Client: The target is a YybH family protein from Sphingobacterium.

Target sequence: MGNLAEKEITSILQEYANSINTARTDMISSFYTEDGLFMPEGFKTLAKAQLLFKRSGNFFERKEFNITYAIENISIDTDYAFVAAAASTSTKDVVSDIVSEKKSQDFFVFRKEAGQWKIFRYMFNNLSTIAS

Starting binder: EKTPEELVEELEEEISEDELEDLIEEELKKRYGESYNFGSILIAMADEELYKKILEEVKKEVERRRKQ

Predicted structure:
């Protein structure tokens, strides 16, 4: 019961990261509930409808963007799941070819929508650069 | 009163799509410093007011480089 949902949520988070890492930015919104929100530190909160980007996949590919989530905690309650994770990101600078790394604390609320776990709320903060 | 799409069309007459994306990123890095991350360009493009401001600055930079 809780173990199955935990595996499903872990798999969805991995698929979310993989979509970004393969520059499938057209798939990002599909991970969200219809009323889902992405709340990035320092920027305006974005609704699901605003996550439909056509131009950005090439940019992510050229920058060699990569994100990895290390799940620190999962709490599941019936139709909601709460995931705390540490994110590690890297990009390649287009001009210098130097790789830059960053870390953040990420928090997800998942909710079932039509029988499928989806992101209801996603926020992160404490974004910091790792000295390379 | 130009839309972000109109500004992009004008810019892409003078620079490639890759160059435009790089200039947008440079402007975002100036504005957000350590808060800049992979999602910043997507976020900016979704916030029309911010996006227009970014594109106006990029346009100024393109004009400045052309005069050099």
């Amino acid at each position: 019961m809780g173990n199955l949902a935990e595996k499903e949520i872990t798999s969805i988070l991995q698929e979310y990261a993989n979509s970004i890492n393969t520059a499938r930015t057209d798939m990002i919104s599909s991970f969200y509930t219809e009323d889902g929100l992405f709340m990035p530190e320092g920027f305006k909160t974005l609704a699901k409808a605003q996550l439909l980007f056509k131009r950005s996949g090439n940019f992510f590919e050229r920058k060699e963007f990569n994100i990895t989530y290390a799940i620190e905690n999962i709490s599941i309650d019936t139709d909601y799941a709460f995931v705390a994770a540490a994110a590690s990101t890297s990009t390649k600078d287009v001009v210098s070819d130097i790789v830059s790394e960053k870390k953040s604390q990420d928090f997800f609320v998942f909710r079932k929508e039509a029988g499928q776990w989806k992101i209801f709320r996603y926020m992160f903060n404490n974004l910091s650069t790792i000295a390379s | 009163e130009k839309t972000p799409e109109e500004l992009v069309e004008e810019l892409e007459e003078e620079i490639s799509e890759d160059e435009l994306e790089d200039l947008i990123e440079e402007e975002l890095k100036k504005r957000y410093g350590e808060s800049y991350n992979f999602g910043s360009i997507l976020i900016a493009m979704a916030d029309e007011e911010l996006y227009k401001k970014i594109l106006e600055e990029v346009k100024k930079e393109v004009e400045r480089r052309r005069k050099q």

Consultant: All the structures and outcomes we discuss are model predictions rather than experimental findings.

Client: What do Ile41Phe, Leu42Met and Met45Glu, in the binder's third helix, do together?

Consultant: They are predicted to be advantageous, and give us the working design. Met45 only rested against the target's Arg55, whereas Glu45 hydrogen-bonds to the backbone of target residues Lys54, Arg55 and Ser56, as suits a carboxylate facing a loop. Phe41 extends from the target's Phe59 to Arg55 and Ser56, and Met42 adds Ser56 to its contacts with target Phe53 and Phe60. The swaps' separate shares are unknown.

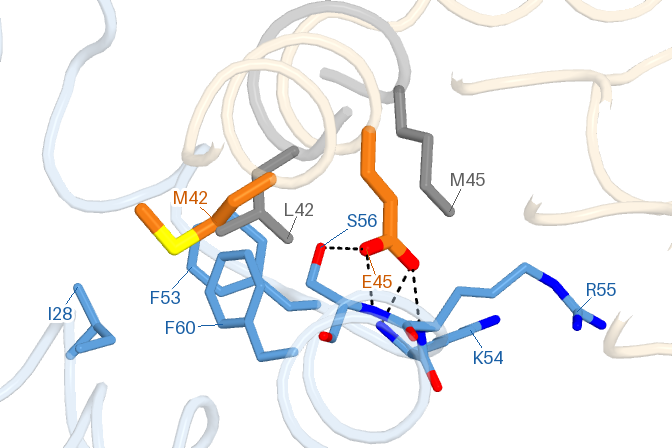
Leu42Met and Met45Glu near target Phe53, Lys54, Arg55, Ser56 and Phe60, with old side chains gray, new ones orange and target residues blue. Each close-up shows one of several predicted models, with close polar atoms joined by dashes; the description keeps to bonds found in a majority of the models.

Client: What about Asp18Val, Tyr36Phe and Ile43Leu?

Consultant: The predicted effect is strongly negative, so we discard them. The binder shifts and loses salt bridges to the target's Lys54 and Arg55. Uncharged Val18 cannot keep aspartate's bridge to target Arg62. Ile43 sat against target Phe38, Pro40 and Phe43, but Leu43 only grazes the last. Phe36 preserves a backbone hydrogen bond to target Lys102.

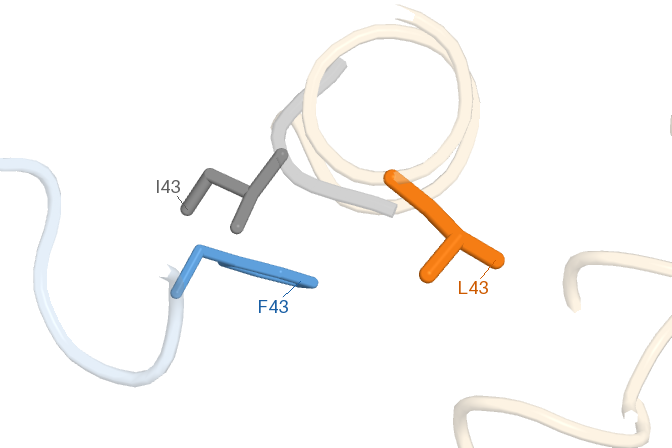
Ile43Leu beside target Phe43, with the old binder overlaid on the new pose.

Client: And Glu34Ser with Ser35Asn, in the loop before the third helix?

Consultant: This is a better predicted binder, and both swaps stay. Old and new residues alike only brush the target around Leu127, while the salt bridge to target Lys44 passes from the binder's Glu49 to Asp47. These contacts don't explain the gain.

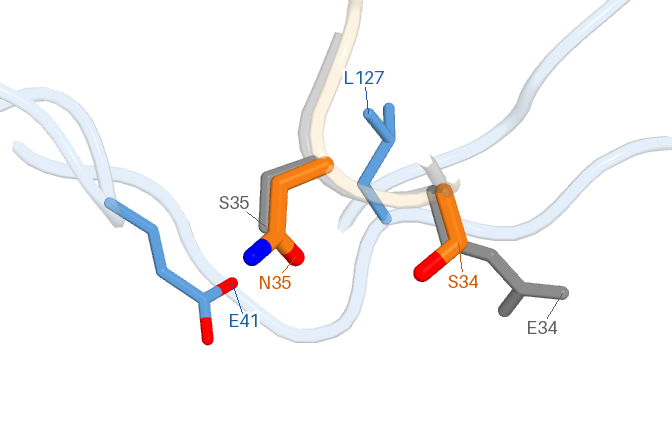
Glu34Ser and Ser35Asn near target Glu41 and Leu127.

Client: How do Glu12Met and Glu45Lys fare?

Consultant: They are predicted to destabilize the complex and are dropped. Met12, in the first helix, loses the salt bridge to the target's Arg55, and Lys45 gives up all of glutamate's hydrogen bonds. A positive side chain is probably ill suited to backbone NH groups flanked by lysine and arginine.

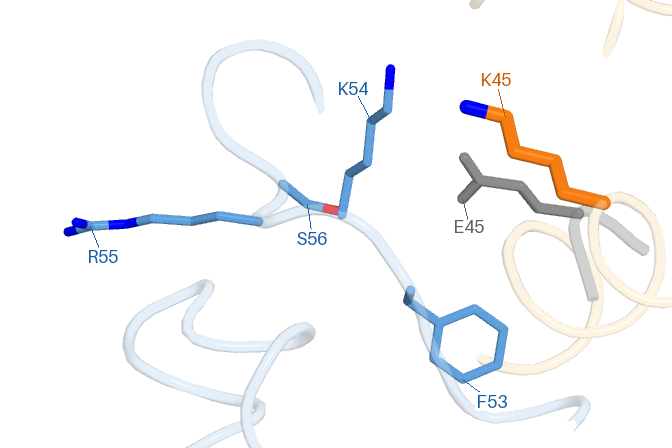
Glu45Lys beside target Phe53, Lys54, Arg55 and Ser56.

Client: What does the binder's Phe38His do alone?

Consultant: Its predicted effect is strongly positive, and it joins the working design. Histidine keeps phenylalanine's packing against the target's Phe65 and the strands carrying Thr89 and Ser100, and adds hydrogen bonds to those two residues. This partly polar site seems to reward a side chain that both packs and hydrogen-bonds.

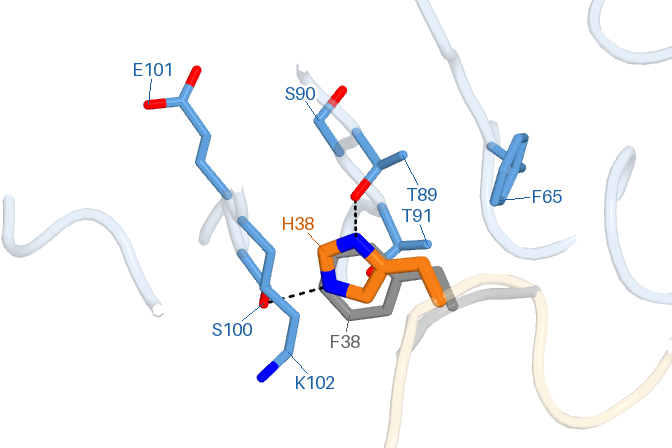
Phe38His among target Phe65, Thr89, Thr91, Ser100 and Lys102.

Client: Suppose we combine Glu25Lys, Phe41His, Met42Phe and Glu45Asp.

Consultant: That is predicted to be very damaging, and none is kept. The binder has no reliable placement, so its new contacts are unknown. Lysine might repel Glu25's former partner, target Lys63. Phe42 could crowd the hydrophobic site around target Phe53 and Phe60, and the shorter Asp45 might not reach the loop backbone.

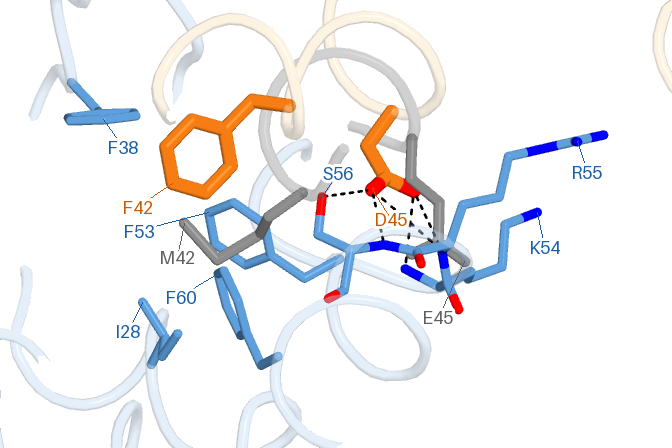
Glu45Asp and Met42Phe with target Ile28, Phe53, Arg55, Ser56 and Phe60.

Client: How about Asp22Glu, Asp47Asn, Glu49Tyr and Tyr51Phe?

Consultant: They make a much poorer predicted binder, so the working design stands. In the second helix, Glu22 loses aspartate's salt bridges to the target's Arg62 and Lys63 despite having the same charge, so geometry may matter. The other positions had only faint contacts, although two of the swaps remove negative charge near target Lys44.

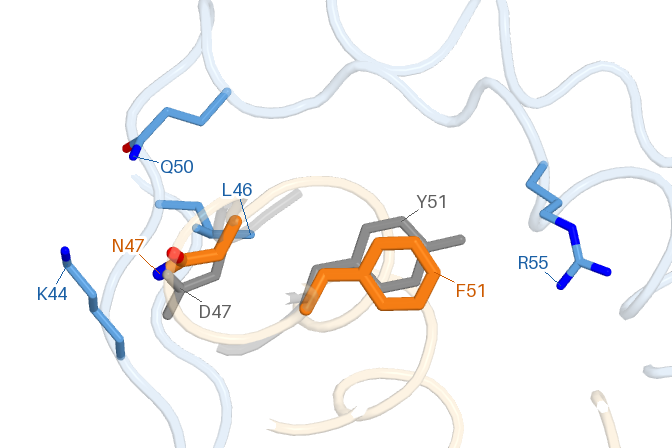
Asp47Asn and Tyr51Phe near target Lys44, Leu46, Gln50 and Arg55.

Client: What happens with Glu12Val and Asp22Pro?

Consultant: We leave them out, as they are predicted to destabilize the complex severely. Val12 forfeits the salt bridge to target Arg55, and Pro22 those to target Arg62 and Lys63. The binder's Asp18 also lets go of Arg62. Proline lacks a backbone NH and may distort the second helix.

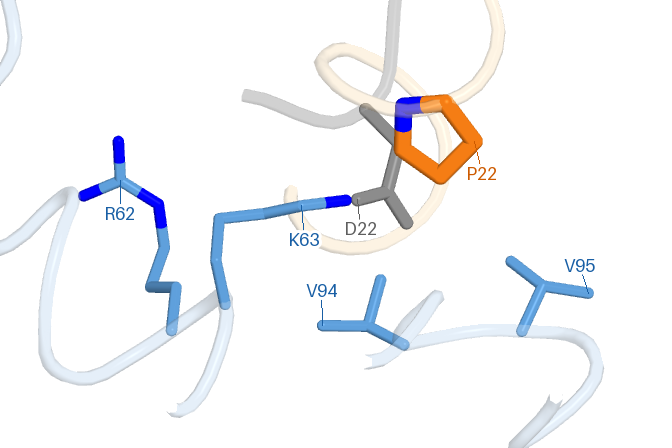
Asp22Pro near target Arg62 and Lys63.

Client: And the loop swaps Tyr36Arg and Asp47Asn?

Consultant: The predicted effect is sharply negative, and neither stays. Both positions touch the target only lightly before and after, so the contacts say little. Possibly the added positive charge and lost negative charge are unwelcome near the target's Lys102 and Lys44.

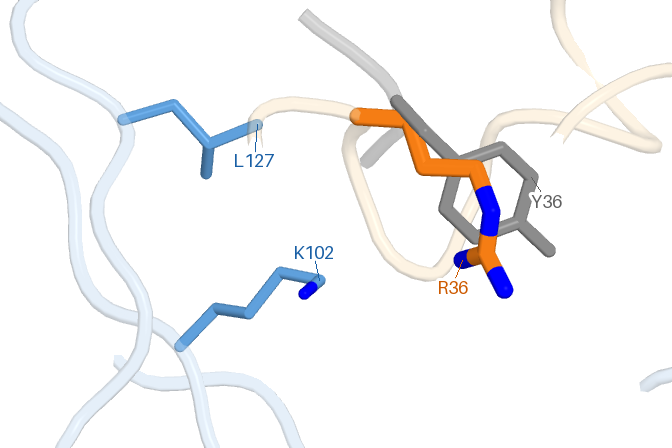
Tyr36Arg near target Lys102 and Leu127.

Client: What about Ile43Glu by itself?

Consultant: It is predicted to be highly damaging, so isoleucine remains. Glutamate lies against the same target residues, Phe38, Pro40 and Phe43, but probably pays to shed water in a nonpolar site with no charged partner. Keeping the same neighbors doesn't mean keeping a good chemical match.

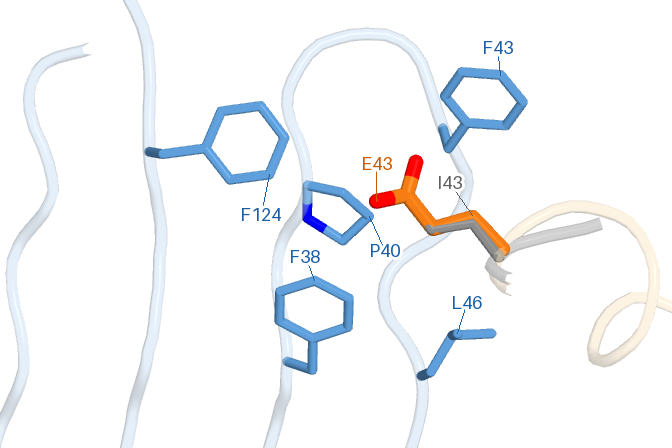
Ile43Glu among target Phe38, Pro40, Phe43, Leu46 and Phe124.

Client: And Phe41Asn alone?

Consultant: That gives a poorer predicted binder and isn't adopted. Phenylalanine spans the target's Arg55, Ser56 and Phe59, while the smaller, polar asparagine reaches only Phe59. The ring's broad, flat surface probably covers this patch better.

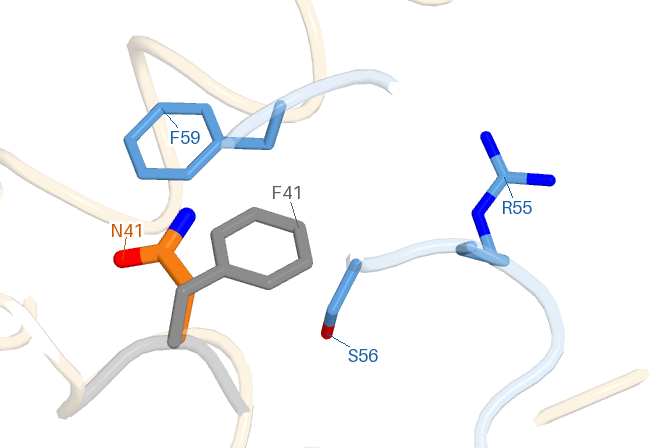
Phe41Asn beside target Arg55, Ser56 and Phe59.

Client: What comes of Glu25Ser, Asn35Ile, Phe41His and Leu50Phe?

Consultant: Together they are predicted to destabilize the complex greatly, and are set aside. Ser25 loses the salt bridge to target Lys63 and most of its contact with target Phe59. His41 gains a backbone hydrogen bond with target Ser56 but leaves Arg55. Ile35 moves from target Gly42 to Glu41, and Phe50 hardly meets target Phe43, which leucine packed against.

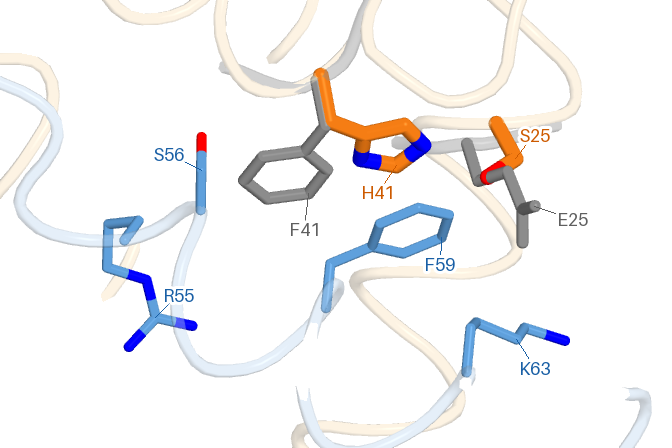
Phe41His and Glu25Ser with target Arg55, Ser56, Phe59 and Lys63.

Client: What of Val8Ile, Tyr32Lys, His38Thr and Tyr51Trp?

Consultant: The predicted effect is positive, and all four enter the working design. Thr38 trades histidine's hydrogen bonds for one to target Thr91 and packs against target Phe59, Phe60 and Phe65, while the binder's Asn37 takes over bonding to target Thr89. The larger Ile8 settles against target Arg55. Lys32 keeps tyrosine's contact with target Phe43 and adds a hydrogen bond to the backbone of Gly42. Trp51 stays peripheral. No one swap can be given the credit.

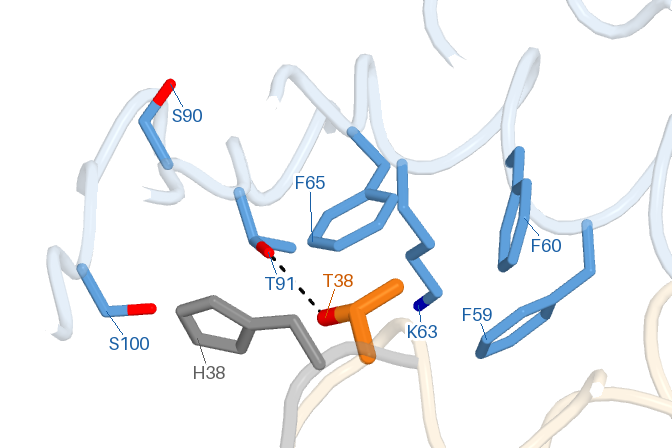
His38Thr among target Phe59, Phe60, Lys63, Phe65 and Thr91.

Client: How do Glu25Asn and Leu28Lys, in the second helix, turn out?

Consultant: They are predicted to be severely damaging, and we reject them. The binder's position becomes uncertain, so any explanation is tentative. Asparagine lacks the charge that paired with target Lys63. Leu28 only skimmed target Phe43, but may help hold the binder's own fold together.

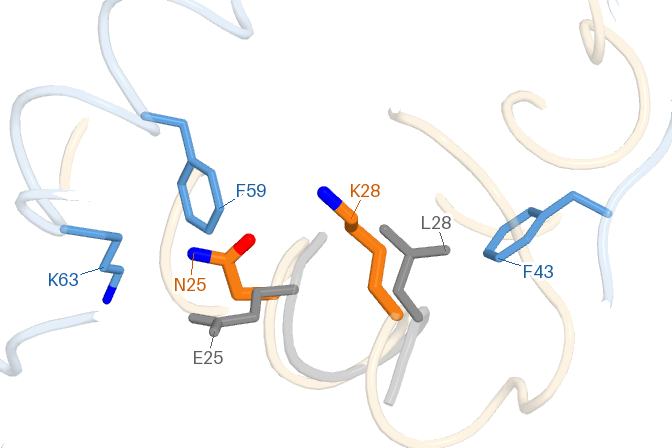
Glu25Asn and Leu28Lys overlaid on the earlier pose, near target Phe43, Phe59 and Lys63.

Client: What about Glu1Gly, Gly39Gln, Phe41Tyr and Ala46Gly?

Consultant: They are predicted to be tolerated, with little change, so the working design stays as it is. Tyr41 keeps target Ser56 and Phe59 but not Arg55. Gln39 makes fuller contact with target Phe65, while Gly46 loosens alanine's packing against target Leu46 and Phe53. Position 1 has no lasting contact either way. Small gains and losses may cancel.

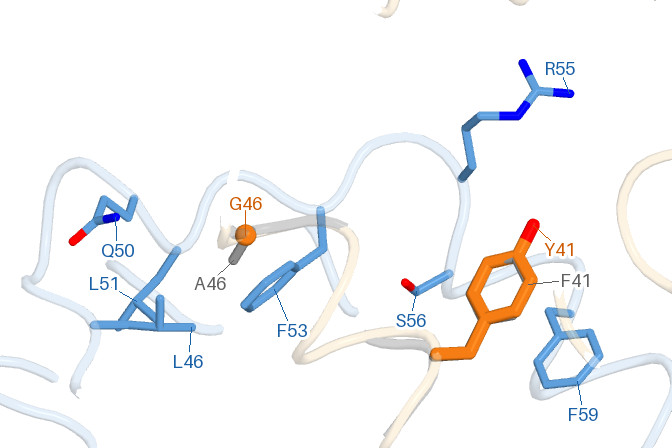
Phe41Tyr and Ala46Gly with target Leu46, Phe53, Arg55, Ser56 and Phe59.

Client: And Phe41Val with Ala46Thr?

Consultant: The result is a far poorer predicted binder, which we don't keep. Val41, like asparagine earlier, touches only target Phe59. Thr46 retains alanine's contacts with target Leu46 and Phe53, though its branched, polar side chain may fit less comfortably there.

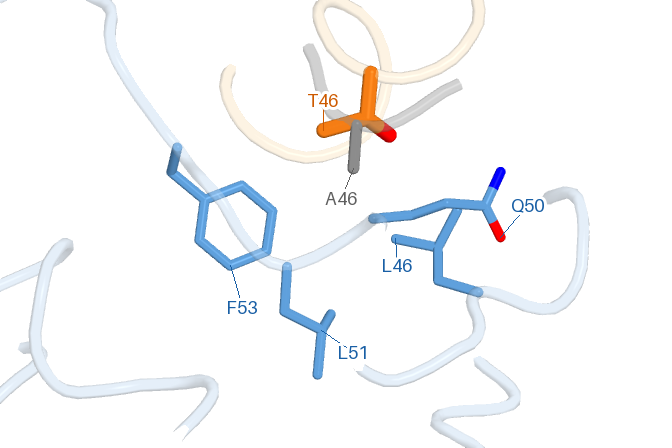
Ala46Thr near target Leu46, Gln50, Leu51 and Phe53.

Client: What do Leu28Ile and Phe41Trp do?

Consultant: Their predicted effect is strongly negative, so neither is carried forward. Trp41 meets the same target residues as phenylalanine, Ile28 loses a faint contact with target Phe43, and the binder's Glu21 loses its hydrogen bond to target Asn58. Tryptophan may be too bulky, or isoleucine may disturb the helix; the contacts don't settle it.

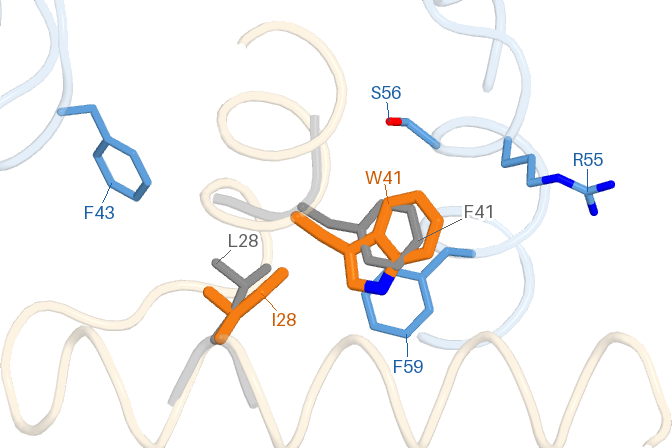
Phe41Trp and Leu28Ile with target Phe43, Arg55, Ser56 and Phe59.

Client: Which design is best overall?

Consultant: The one from the step that introduced Thr38. It is a far better predicted binder than the start, with a confidently modelled interface, and carries Val8Ile, Tyr32Lys, Glu34Ser, Ser35Asn, Phe38Thr, Ile41Phe, Leu42Met, Met45Glu and Tyr51Trp.

Final sequence: EKTPEELIEELEEEISEDELEDLIEEELKKRKGSNYNTGSFMIAEADEELWKKILEEVKKEVERRRKQ

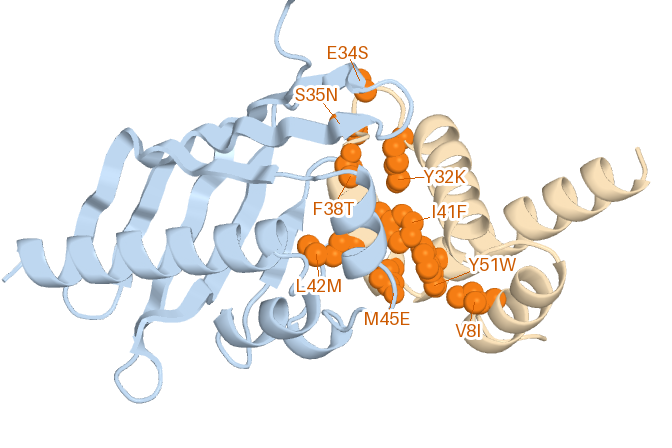
The final complex, with the target pale blue, the binder pale orange and side chains that differ from the start as orange spheres.

Client: So what does this target want from a binder?

Consultant: The predictions favor a mostly nonpolar third helix, anchored by hydrogen bonds and flanked by acidic residues. On the binder, position 38 does well with a side chain that packs and hydrogen-bonds, such as histidine or, alongside other swaps, threonine. Position 41 suits phenylalanine, or perhaps tyrosine, against target Phe59. Met42, Ile43 and a small Ala46 cover the hydrophobic surface around target Phe38, Phe43, Phe53 and Phe60, while Glu45 grips the target's loop from Lys54 to Ser56. The binder's Glu12, Asp18, Asp22 and Glu25 pair with target Arg55, Arg62 and Lys63.

The clearest things to avoid, each seen alone, are a negative charge at 43 and a small polar residue at 41. With less certainty, since the swaps came in groups, the predictions also disfavor neutralizing or reversing those acidic residues, replacing Leu28, and putting proline in the second helix.